# An antibody Fv against the MPN domain of Rcas_0037

The target was the MPN domain of the UPF0758 protein Rcas_0037 from Roseiflexus castenholzii.

Target sequence: QIRSPTDAAQLMQIEMSHLDQEQLRAICLDTKNRVQKIQTVYVGSLNASMVRIGEVFKEAIRLNSASIIVVHNHPSGDPTPSPEDIVVTRQMIEAGRLLDIDVLDHLVIGNGRFVSMRERGLA

Starting antibody Fv: VH: EVQLVESGGGLVQPGGSLRLSCAASGFTFSINRMNWVRQAPGKGLEWVGQIRNKAKSYTTHYAESVKGRFTISRDDSKNSLYLQMNSLKTEDTAVYYCAREETIPPGLDYWGQGTTVTVSS VL: DIVMTQTPLSLSVTPGQPASISCKSSQSLEDYYSQGKLNWVLQKPGQSPQRLIYEVSKRSSGVPDRFSGSGSGTDFTLKISRVEAEDVGVYYCMQSLIVFTFGQGTKLEIK

Modelled complex:
Amino acid sequence: QIRSPTDAAQLMQIEMSHLDQEQLRAICLDTKNRVQKIQTVYVGSLNASMVRIGEVFKEAIRLNSASIIVVHNHPSGDPTPSPEDIVVTRQMIEAGRLLDIDVLDHLVIGNGRFVSMRERGLA
Amino acid sequence: EVQLVESGGGLVQPGGSLRLSCAASGFTFSINRMNWVRQAPGKGLEWVGQIRNKAKSYTTHYAESVKGRFTISRDDSKNSLYLQMNSLKTEDTAVYYCAREETIPPGLDYWGQGTTVTVSS
Amino acid sequence: DIVMTQTPLSLSVTPGQPASISCKSSQSLEDYYSQGKLNWVLQKPGQSPQRLIYEVSKRSSGVPDRFSGSGSGTDFTLKISRVEAEDVGVYYCMQSLIVFTFGQGTKLEIK
Repeated sequence: QIRSPTDAAQLMQIEMSHLDQEQLRAICLDTKNRVQKIQTVYVGSLNASMVRIGEVFKEAIRLNSASIIVVHNHPSGDPTPSPEDIVVTRQMIEAGRLLDIDVLDHLVIGNGRFVSMRERGLA
Repeated sequence: EVQLVESGGGLVQPGGSLRLSCAASGFTFSINRMNWVRQAPGKGLEWVGQIRNKAKSYTTHYAESVKGRFTISRDDSKNSLYLQMNSLKTEDTAVYYCAREETIPPGLDYWGQGTTVTVSS
Repeated sequence: DIVMTQTPLSLSVTPGQPASISCKSSQSLEDYYSQGKLNWVLQKPGQSPQRLIYEVSKRSSGVPDRFSGSGSGTDFTLKISRVEAEDVGVYYCMQSLIVFTFGQGTKLEIK
């Protein structure tokens, strides 16, 4: 059960902090914030024009998820969100409103550190 | 510019029925969860029920006090929310508010002016 | 259902003085949002309710900074650092973890 940004980051930190490419993953959650699935959605540098919003939500729709948390890594180790990360986050939130699937947060994973877009007021 | 306007309130006898409407404007009604909240005379606020959007098949949830007697529906083509109230009791006497639900930031962020329902013999 | 209990139910406050309202839930309201899904709503005389605070401590747009929320788990507090005449009305806490439930309300008056 995920109850905070720290819980989500701890779940993902081991797998994602050492990756040599950016990956965007979706954590699909049920109504009690239990993990239903962790889906790798995109591999490669995040670009707002290249992220297919439908692919972000595909498994959440199939599983009838209540919410998702979006997570991606910065291979540099610096979790500071880029302008592209902010744009993609806002697009995903708007799509979530349409699909009635809450986008709880977007986490950026660095080396031993993370940034929650929600905590920073960026989402 | 967001507006929610309730209508359909009135006087009705116990055991009767009444249908309330809420006309929405100034936002994309079809994507929001919508709620009814009521306030009995001189009393506090009581949540009545919620309806989800089309993507969640318009699923509804109700307070125990009204379950089985009240039905929430919506018509997205008319930007309208409805509350069908059956088997009315004197304790259903209240001002009924339509409220928009948002997830970012979460909660009930816009409320209508309310419509009054009086259930008495 | 999650039961919300407010104290006090009524307050009379001299203008410029602080006010404090307590809200207790029958179960923890903690979720992803760190401190919980607890909101404060104000209904001014003759008006519809309006949201003041969401996620325990975050002020809605246009809400003055003299309003502050705090708490976690099951215990929450709304504070007004200096009460003004425009603050009169009934204050409700509302949980938003499992749909919605309101507290009984606290009526704030100026004496």

Every structure and binding outcome described here was predicted by computation, and none was measured.

## The heavy chain around target Asp100

The first candidate, heavy-chain Asn53Trp with Ile104Asp (numbered sequentially along each chain), was predicted to disfavor complex formation relative to the starting design, the initial reference. Asn53, in CDR-H2, had hydrogen-bonded to the backbone of target Leu98 and, through its own backbone, to target Asp100. Ile104, in CDR-H3, had rested against target Ile93. The candidate could not be placed reliably on the target. Either the bulky ring or the new charge at a nonpolar contact may have been responsible.

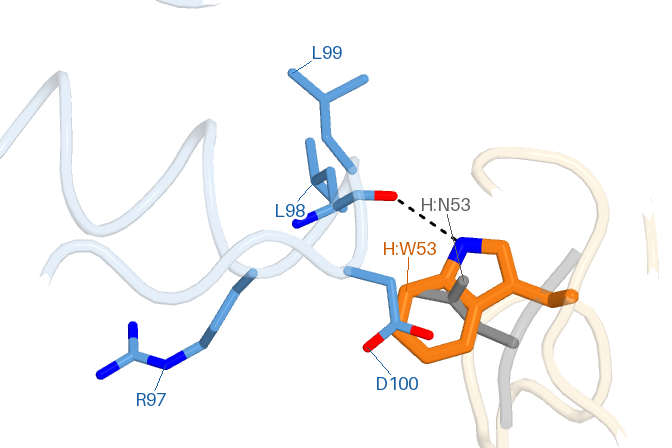
Heavy-chain Asn53Trp, with the old side chain in gray, the new one in orange, and target Arg97, Leu98, Leu99 and Asp100 in blue. Throughout, dashed lines are the polar contacts of just the one model drawn; the text follows the consensus of the predictions, so the two can differ.

For heavy-chain Arg33Ala with Asn53Leu, the computed verdict was a probable large loss in affinity. Arg33, in CDR-H1, had formed salt bridges with target Asp100 and Asp102, which alanine cannot do, while leucine removed the polar amide at position 53. No dependable binding arrangement emerged, and the two effects could not be separated.

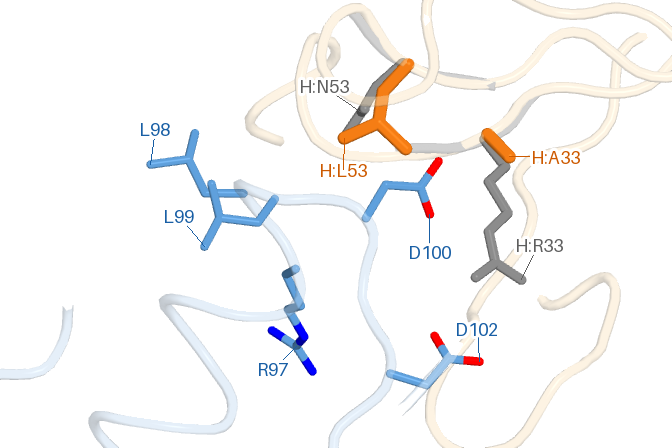
Heavy-chain Arg33Ala and Asn53Leu, laid onto the reference pose beside target Arg97 to Asp100 and Asp102.

Following heavy-chain Asn53Lys alone, the complex showed greatly impaired predicted binding, and its geometry became uncertain. A positive charge might seem suited to the neighborhood of target Asp100, but the position apparently needed a short amide that could meet the backbone of target Leu98.

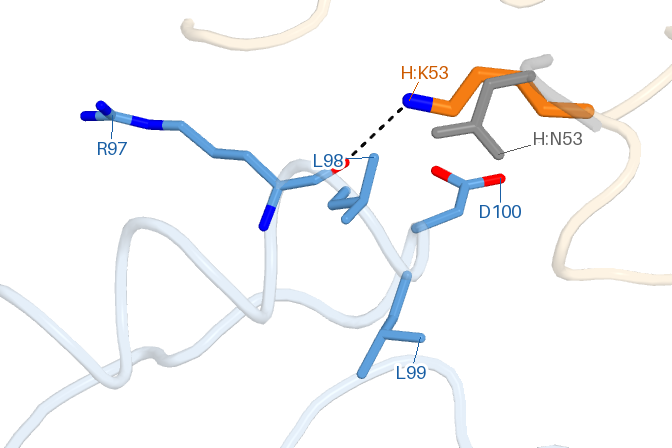
Heavy-chain Asn53Lys beside target Arg97, Leu98, Leu99 and Asp100.

Heavy-chain Lys56Asn was instructive because it severely impaired modelled binding. This CDR-H2 lysine had lain against target Asp100 and hydrogen-bonded to the backbone of target Ser65. Asparagine, shorter and uncharged, plausibly could not do both, although the resulting structure was too uncertain to confirm this.

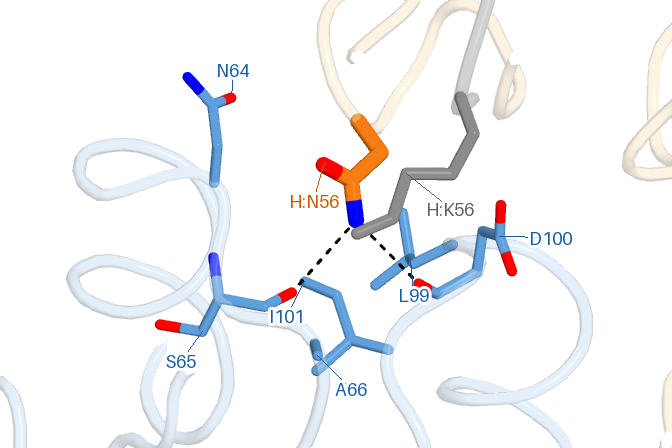
Heavy-chain Lys56Asn near target Asn64, Ser65, Leu99 and Asp100.

## Light-chain CDR-L1 near target Asn33

With light-chain Glu30Asp and Asp31Gly, the binder was predicted to be tighter than the reference. Position 30 had no consistent target contact before or after, and glycine gave up the hydrogen bond from Asp31 to target Asn33. Nearby, light-chain Tyr33 lost a hydrogen bond to target Arg118 but gained a backbone-to-backbone hydrogen bond with target Arg3 and contact with target Pro5. Glycine's flexibility may have let the loop settle differently, though neither substitution was tested alone. Both were carried forward in the new reference.

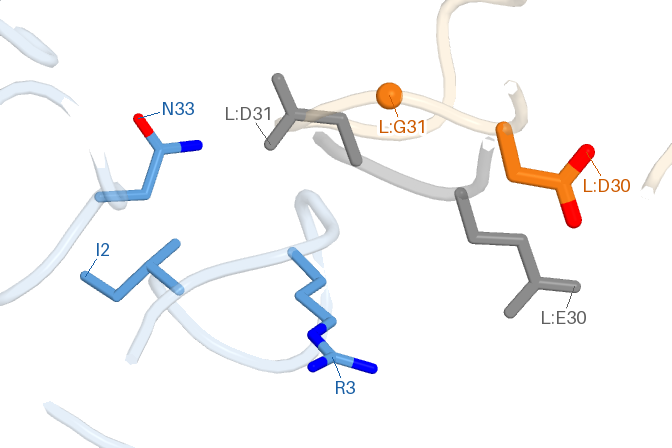
Light-chain Glu30Asp and Asp31Gly with target Ile2, Arg3 and Asn33.

## The heavy chain near target Arg97 and Asp102

In the model, heavy-chain Ile31Asn with Thr103Ile appeared to leave the antibody far worse at binding. Ile31, in CDR-H1, had only grazed target Arg97 and Leu98, and Thr103, in CDR-H3, had lightly brushed target Arg97 and Asp102. The candidate had no well-defined placement, and such slight contacts did not explain so large a loss.

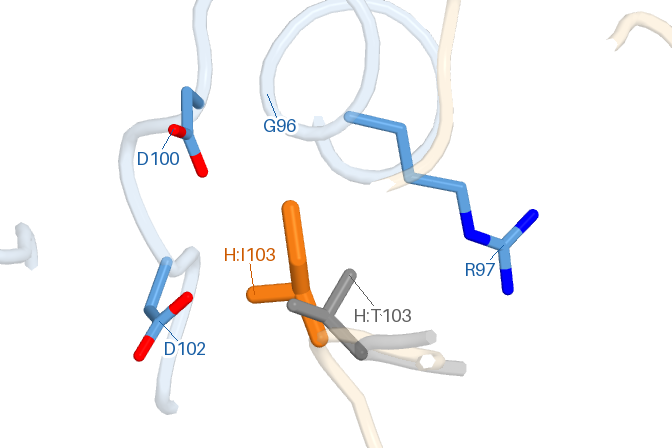
Heavy-chain Thr103Ile near target Gly96, Arg97, Asp100 and Asp102.

Heavy-chain Thr103Arg was predicted to favor complex formation strongly. The threonine's glancing contacts gave way to a salt bridge with target Asp102. Because this substitution stood alone, the gain belonged to it, most likely because arginine had both the reach and the positive charge to engage that carboxylate. This candidate became the reference.

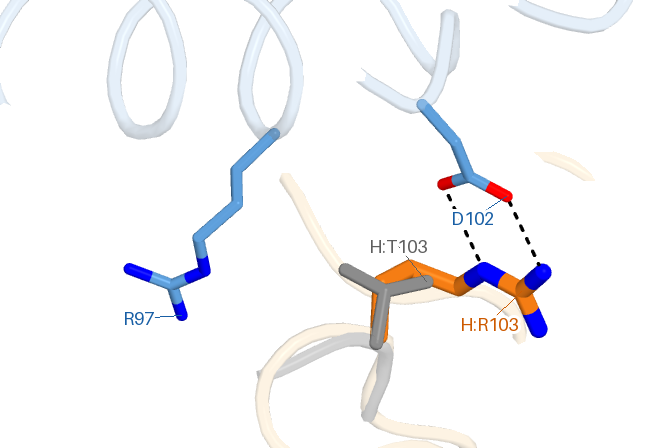
Heavy-chain Thr103Arg with target Arg97 and Asp102.

## Heavy-chain CDR-H2 and light-chain CDR-L1

For heavy-chain Lys56Asn with light-chain Leu29Phe, the prediction pointed to a large loss in affinity. In this reference, Lys56 had hydrogen-bonded to target Asn64 and the Ser65 backbone while lying against target Asp100. Asparagine made only a hydrogen bond to the Asp100 backbone. Light-chain position 29 had no persistent target contact with either side chain. The binder also shifted, separating heavy-chain Ile104 from target Ile93. The earlier result for Lys56Asn alone made it the likelier cause.

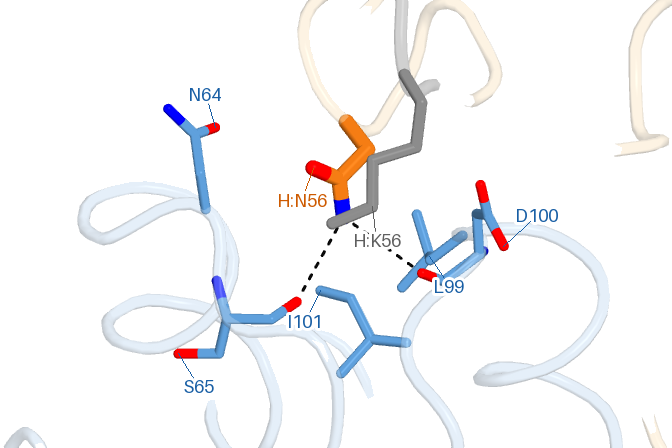
Heavy-chain Lys56Asn among target Asn64, Ser65, Leu99, Asp100 and Ile101.

Following heavy-chain Lys56His, the complex showed much weaker computed binding. Histidine kept the hydrogen bond to target Asn64 and the contact with target Asp100, and added hydrogen bonds to the target backbone at Leu99 and Asp100. Like asparagine, however, it lost the bond to the target Ser65 backbone, and it is mostly uncharged at neutral pH. Lysine's reach and charge evidently mattered more than the added contacts.

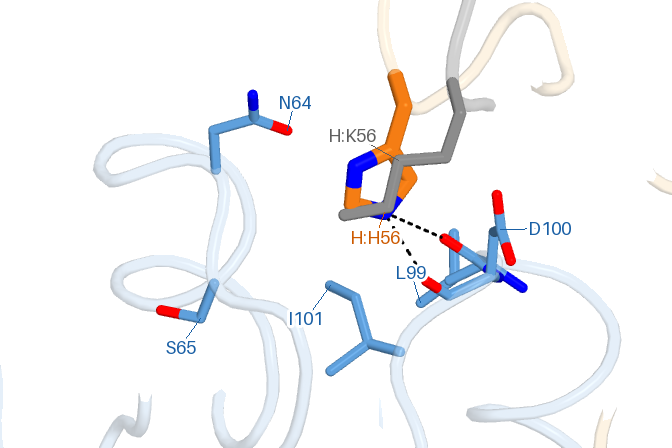
Heavy-chain Lys56His among target Asn64, Ser65, Leu99, Asp100 and Ile101.

The combination of heavy-chain Arg52Lys and Glu102Asp with light-chain Tyr32Arg merited attention because it sharply impaired predicted binding. Arg52, in CDR-H2, had formed a salt bridge with target Asp100, and Glu102, in CDR-H3, another with target Arg97. Both replacements kept the charge but shortened the side chain. Tyr32 had nestled among target residues including Pro5, Ile69 and Leu104, a nonpolar patch probably ill suited to arginine, and had hydrogen-bonded to target Asp105. No reliable structure resulted, and the loss could not be assigned to any one substitution.

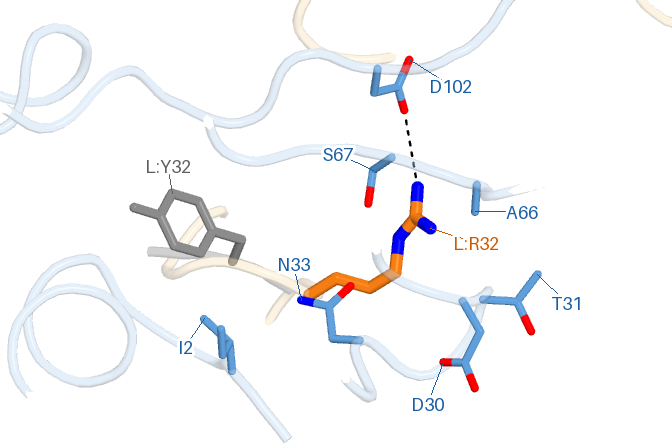
Light-chain Tyr32Arg with target residues including Ile2, Asn33, Ala66 and Asp102.

With heavy-chain Ala55Phe and light-chain Leu29Phe and Tyr32Phe, the binder was expected to be tighter than the reference. In CDR-H2, Ala55 had touched only target Leu99, whereas phenylalanine covered both Leu98 and Leu99, a natural match of nonpolar surfaces. Light-chain Phe29 made no lasting target contact.

The binder shifted, and the aromatic residues of CDR-L1 largely traded places. Light-chain Phe32, lacking the tyrosine hydroxyl, lost the hydrogen bond to target Asp105. It now lay against target Ser4, Pro5, Arg118 and Glu119, with its backbone bonded to that of target Arg3. Light-chain Tyr33 left target Arg118 and Glu119 and gained contact with target Arg3, Ser4 and Ile69. No substitution could be credited individually, and all three entered the new reference.

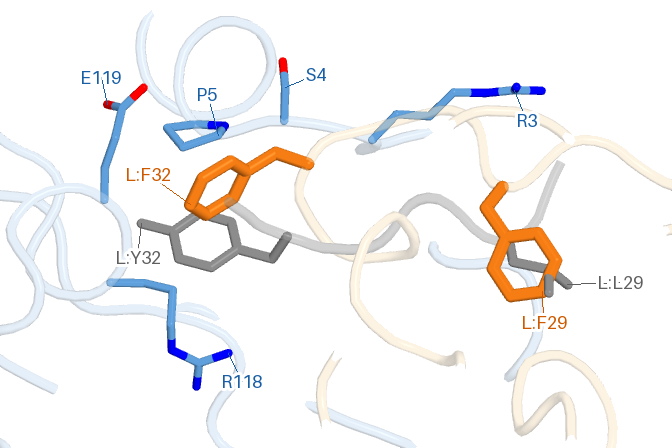
Light-chain Tyr32Phe and Leu29Phe, with the old binder laid onto the new pose, beside target Arg3, Ser4, Pro5, Arg118 and Glu119.

## The target's acidic loop and N-terminal patch

In the model, heavy-chain Arg33Lys appeared to leave the antibody much poorer at binding. Lysine retained both the packing and the salt bridge with target Asp100, although heavy-chain Asn53 no longer rested against that residue. The contacts did not account for the size of the loss. Arginine's flat guanidinium group may have offered a geometry that lysine could not reproduce.

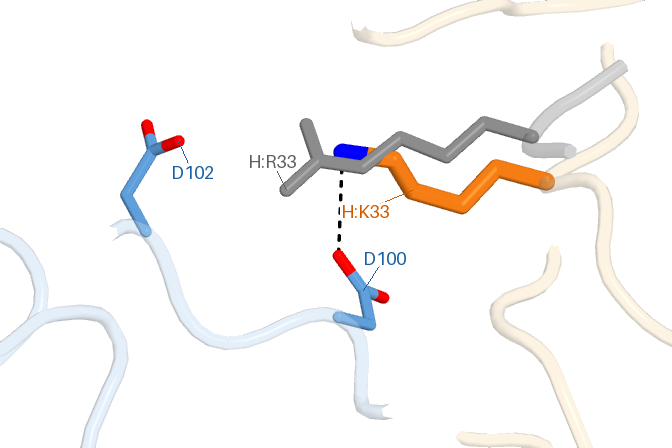
Heavy-chain Arg33Lys with target Asp100 and Asp102.

Heavy-chain Asn32Gln with light-chain Tyr33Ile was predicted to disfavor complex formation strongly. Heavy-chain position 32, in CDR-H1, had no regular target contact in either form. Tyr33 had spanned target Arg3 to Pro5, Ile69, Leu104 and Asp105, with hydrogen bonds to the Arg3 backbone and to Asp105. Isoleucine kept much of the nonpolar contact but neither bond. The binder moved, and light-chain Phe32 also lost its backbone bond to target Arg3. These changes implicated the tyrosine without isolating its effect.

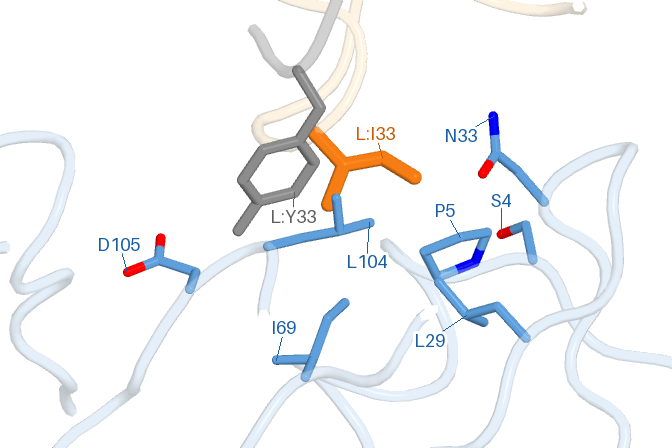
Light-chain Tyr33Ile with target residues including Pro5, Asn33, Ile69, Leu104 and Asp105.

For heavy-chain Arg103His with light-chain Phe32Ser, the computed verdict was a probable steep drop in affinity. Histidine touched target Arg97 and Asp100 but made no salt bridge with target Asp102, and the bridge from heavy-chain Glu102 to target Arg97 also disappeared. Serine preserved the backbone bond to target Arg3 but none of the ring's packing. Either set of losses could have been costly.

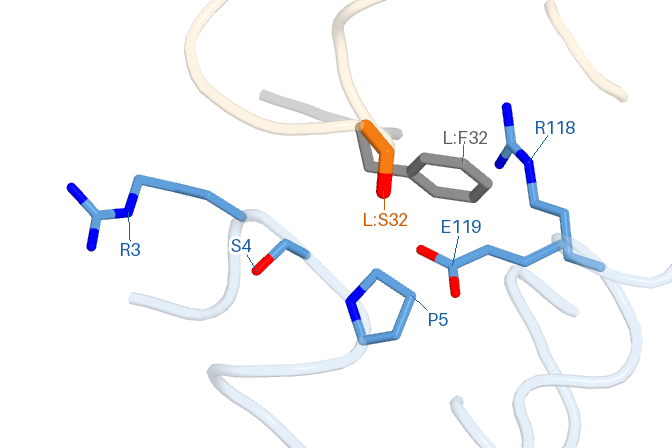
Light-chain Phe32Ser beside target Arg3, Ser4, Pro5, Arg118 and Glu119.

Following light-chain Gly36Met, the complex showed essentially unchanged predicted binding. This CDR-L1 glycine had made no sustained target contact, whereas methionine reached target Arg118. Other contacts appeared too, including a salt bridge from light-chain Asp30 to target Arg3. These additions brought no evident benefit, and the reference kept its glycine.

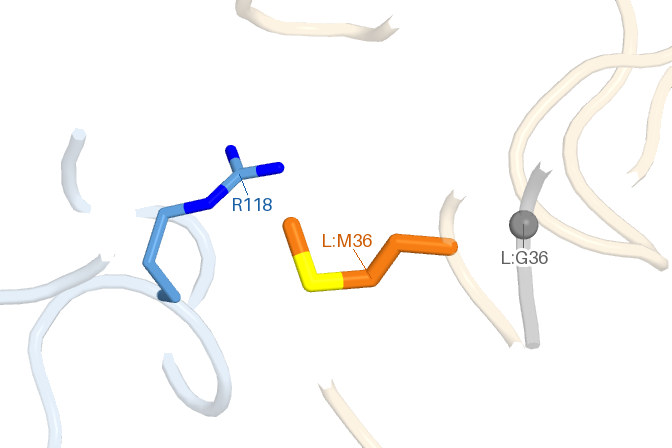
Light-chain Gly36Met beside target Arg118.

Heavy-chain Arg33Tyr was informative because it greatly impaired modelled binding. A neutral ring could not replace the salt bridge to target Asp100, and no trustworthy arrangement of the complex was found. Together with the alanine and lysine candidates, this suggested that the position needed both the charge and the shape of arginine.

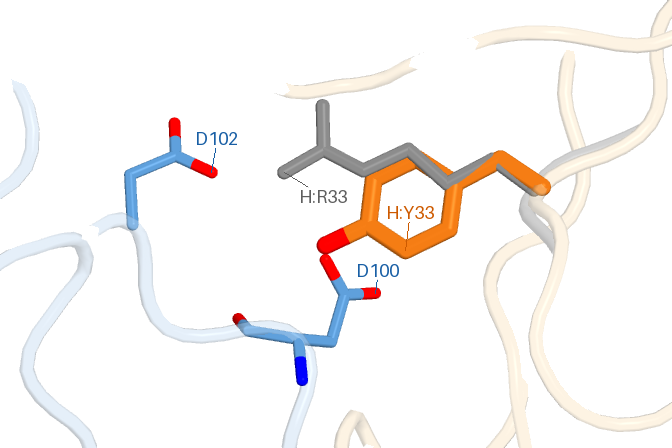
Heavy-chain Arg33Tyr, laid onto the reference pose beside target Asp100 and Asp102.

With heavy-chain Ile31Trp and Lys56Arg and light-chain Tyr33Ser, the binder was predicted to be far looser than the reference. Tryptophan added bulk where Ile31 had met target Leu98. Arginine kept the charge but changed the shape of Lys56, which had bonded to the target backbone at Ser65 and Asp100. Serine removed the extensively engaged ring of Tyr33. The candidate's position on the target was unresolved, and any of the three could have contributed.

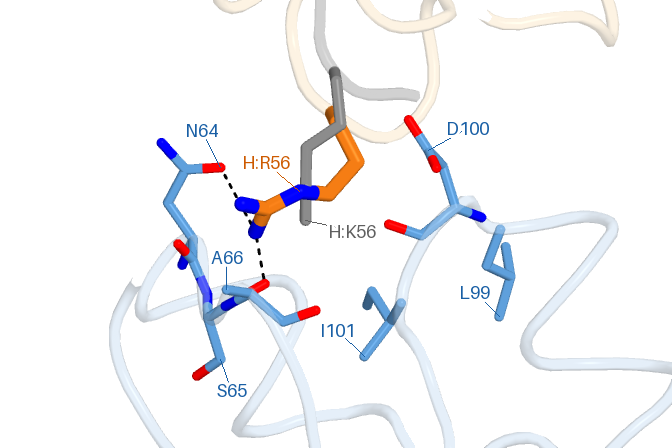
Heavy-chain Lys56Arg near target Asn64, Ser65, Leu99 and Asp100.

## The interface as a whole

The best design in the series carried heavy-chain Ala55Phe and Thr103Arg with light-chain Leu29Phe, Glu30Asp, Asp31Gly and Tyr32Phe. Its predicted binding was far better than that of the starting design, and its interface was modelled with confidence.

Final sequence: VH: EVQLVESGGGLVQPGGSLRLSCAASGFTFSINRMNWVRQAPGKGLEWVGQIRNKFKSYTTHYAESVKGRFTISRDDSKNSLYLQMNSLKTEDTAVYYCAREERIPPGLDYWGQGTTVTVSS VL: DIVMTQTPLSLSVTPGQPASISCKSSQSFDGFYSQGKLNWVLQKPGQSPQRLIYEVSKRSSGVPDRFSGSGSGTDFTLKISRVEAEDVGVYYCMQSLIVFTFGQGTKLEIK

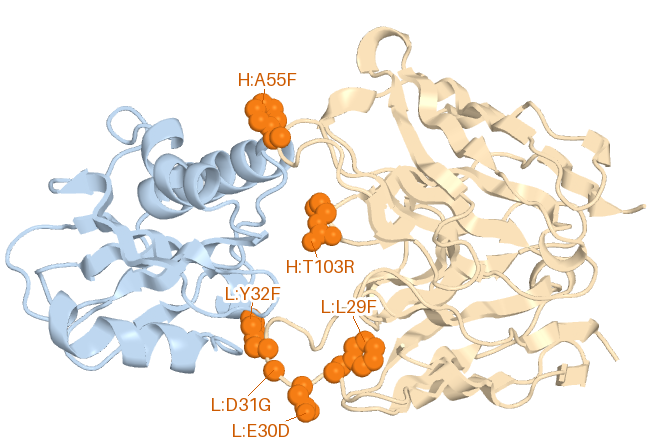
The whole final complex, with the target in pale blue, the binder in pale orange, and the side chains that differ from the start as orange spheres.

The predictions favored a binder that surrounded the target's acidic loop with particular positive side chains. Heavy-chain Arg33 and Arg52 paired with target Asp100, heavy-chain Arg103 paired with target Asp102, and heavy-chain Lys56 reached the target backbone at Ser65 and Asp100. On the adjoining helix, heavy-chain Glu102 countered target Arg97, and the compact heavy-chain Asn53 bonded to the backbone of target Leu98. Nonpolar heavy-chain residues covered the target's leucines, Ile31 meeting Leu98 and Phe55 meeting both Leu98 and Leu99.

In the light chain, the predictions favored aromatic residues at positions 32 and 33, preceded in the best design by glycine. Both bonded to the backbone of target Arg3. Phe32 lay against target Pro5, Arg118 and Glu119, while Tyr33 covered target Ile69 and Leu104 and hydrogen-bonded to target Asp105.

The predictions argued most directly against replacing heavy-chain Arg33, even with lysine, or heavy-chain Asn53 or Lys56. Evidence from combined substitutions also weighed against shortening the other salt-bridging side chains or removing either of those light-chain rings. Neither a conserved charge nor an added contact was enough by itself to improve predicted binding.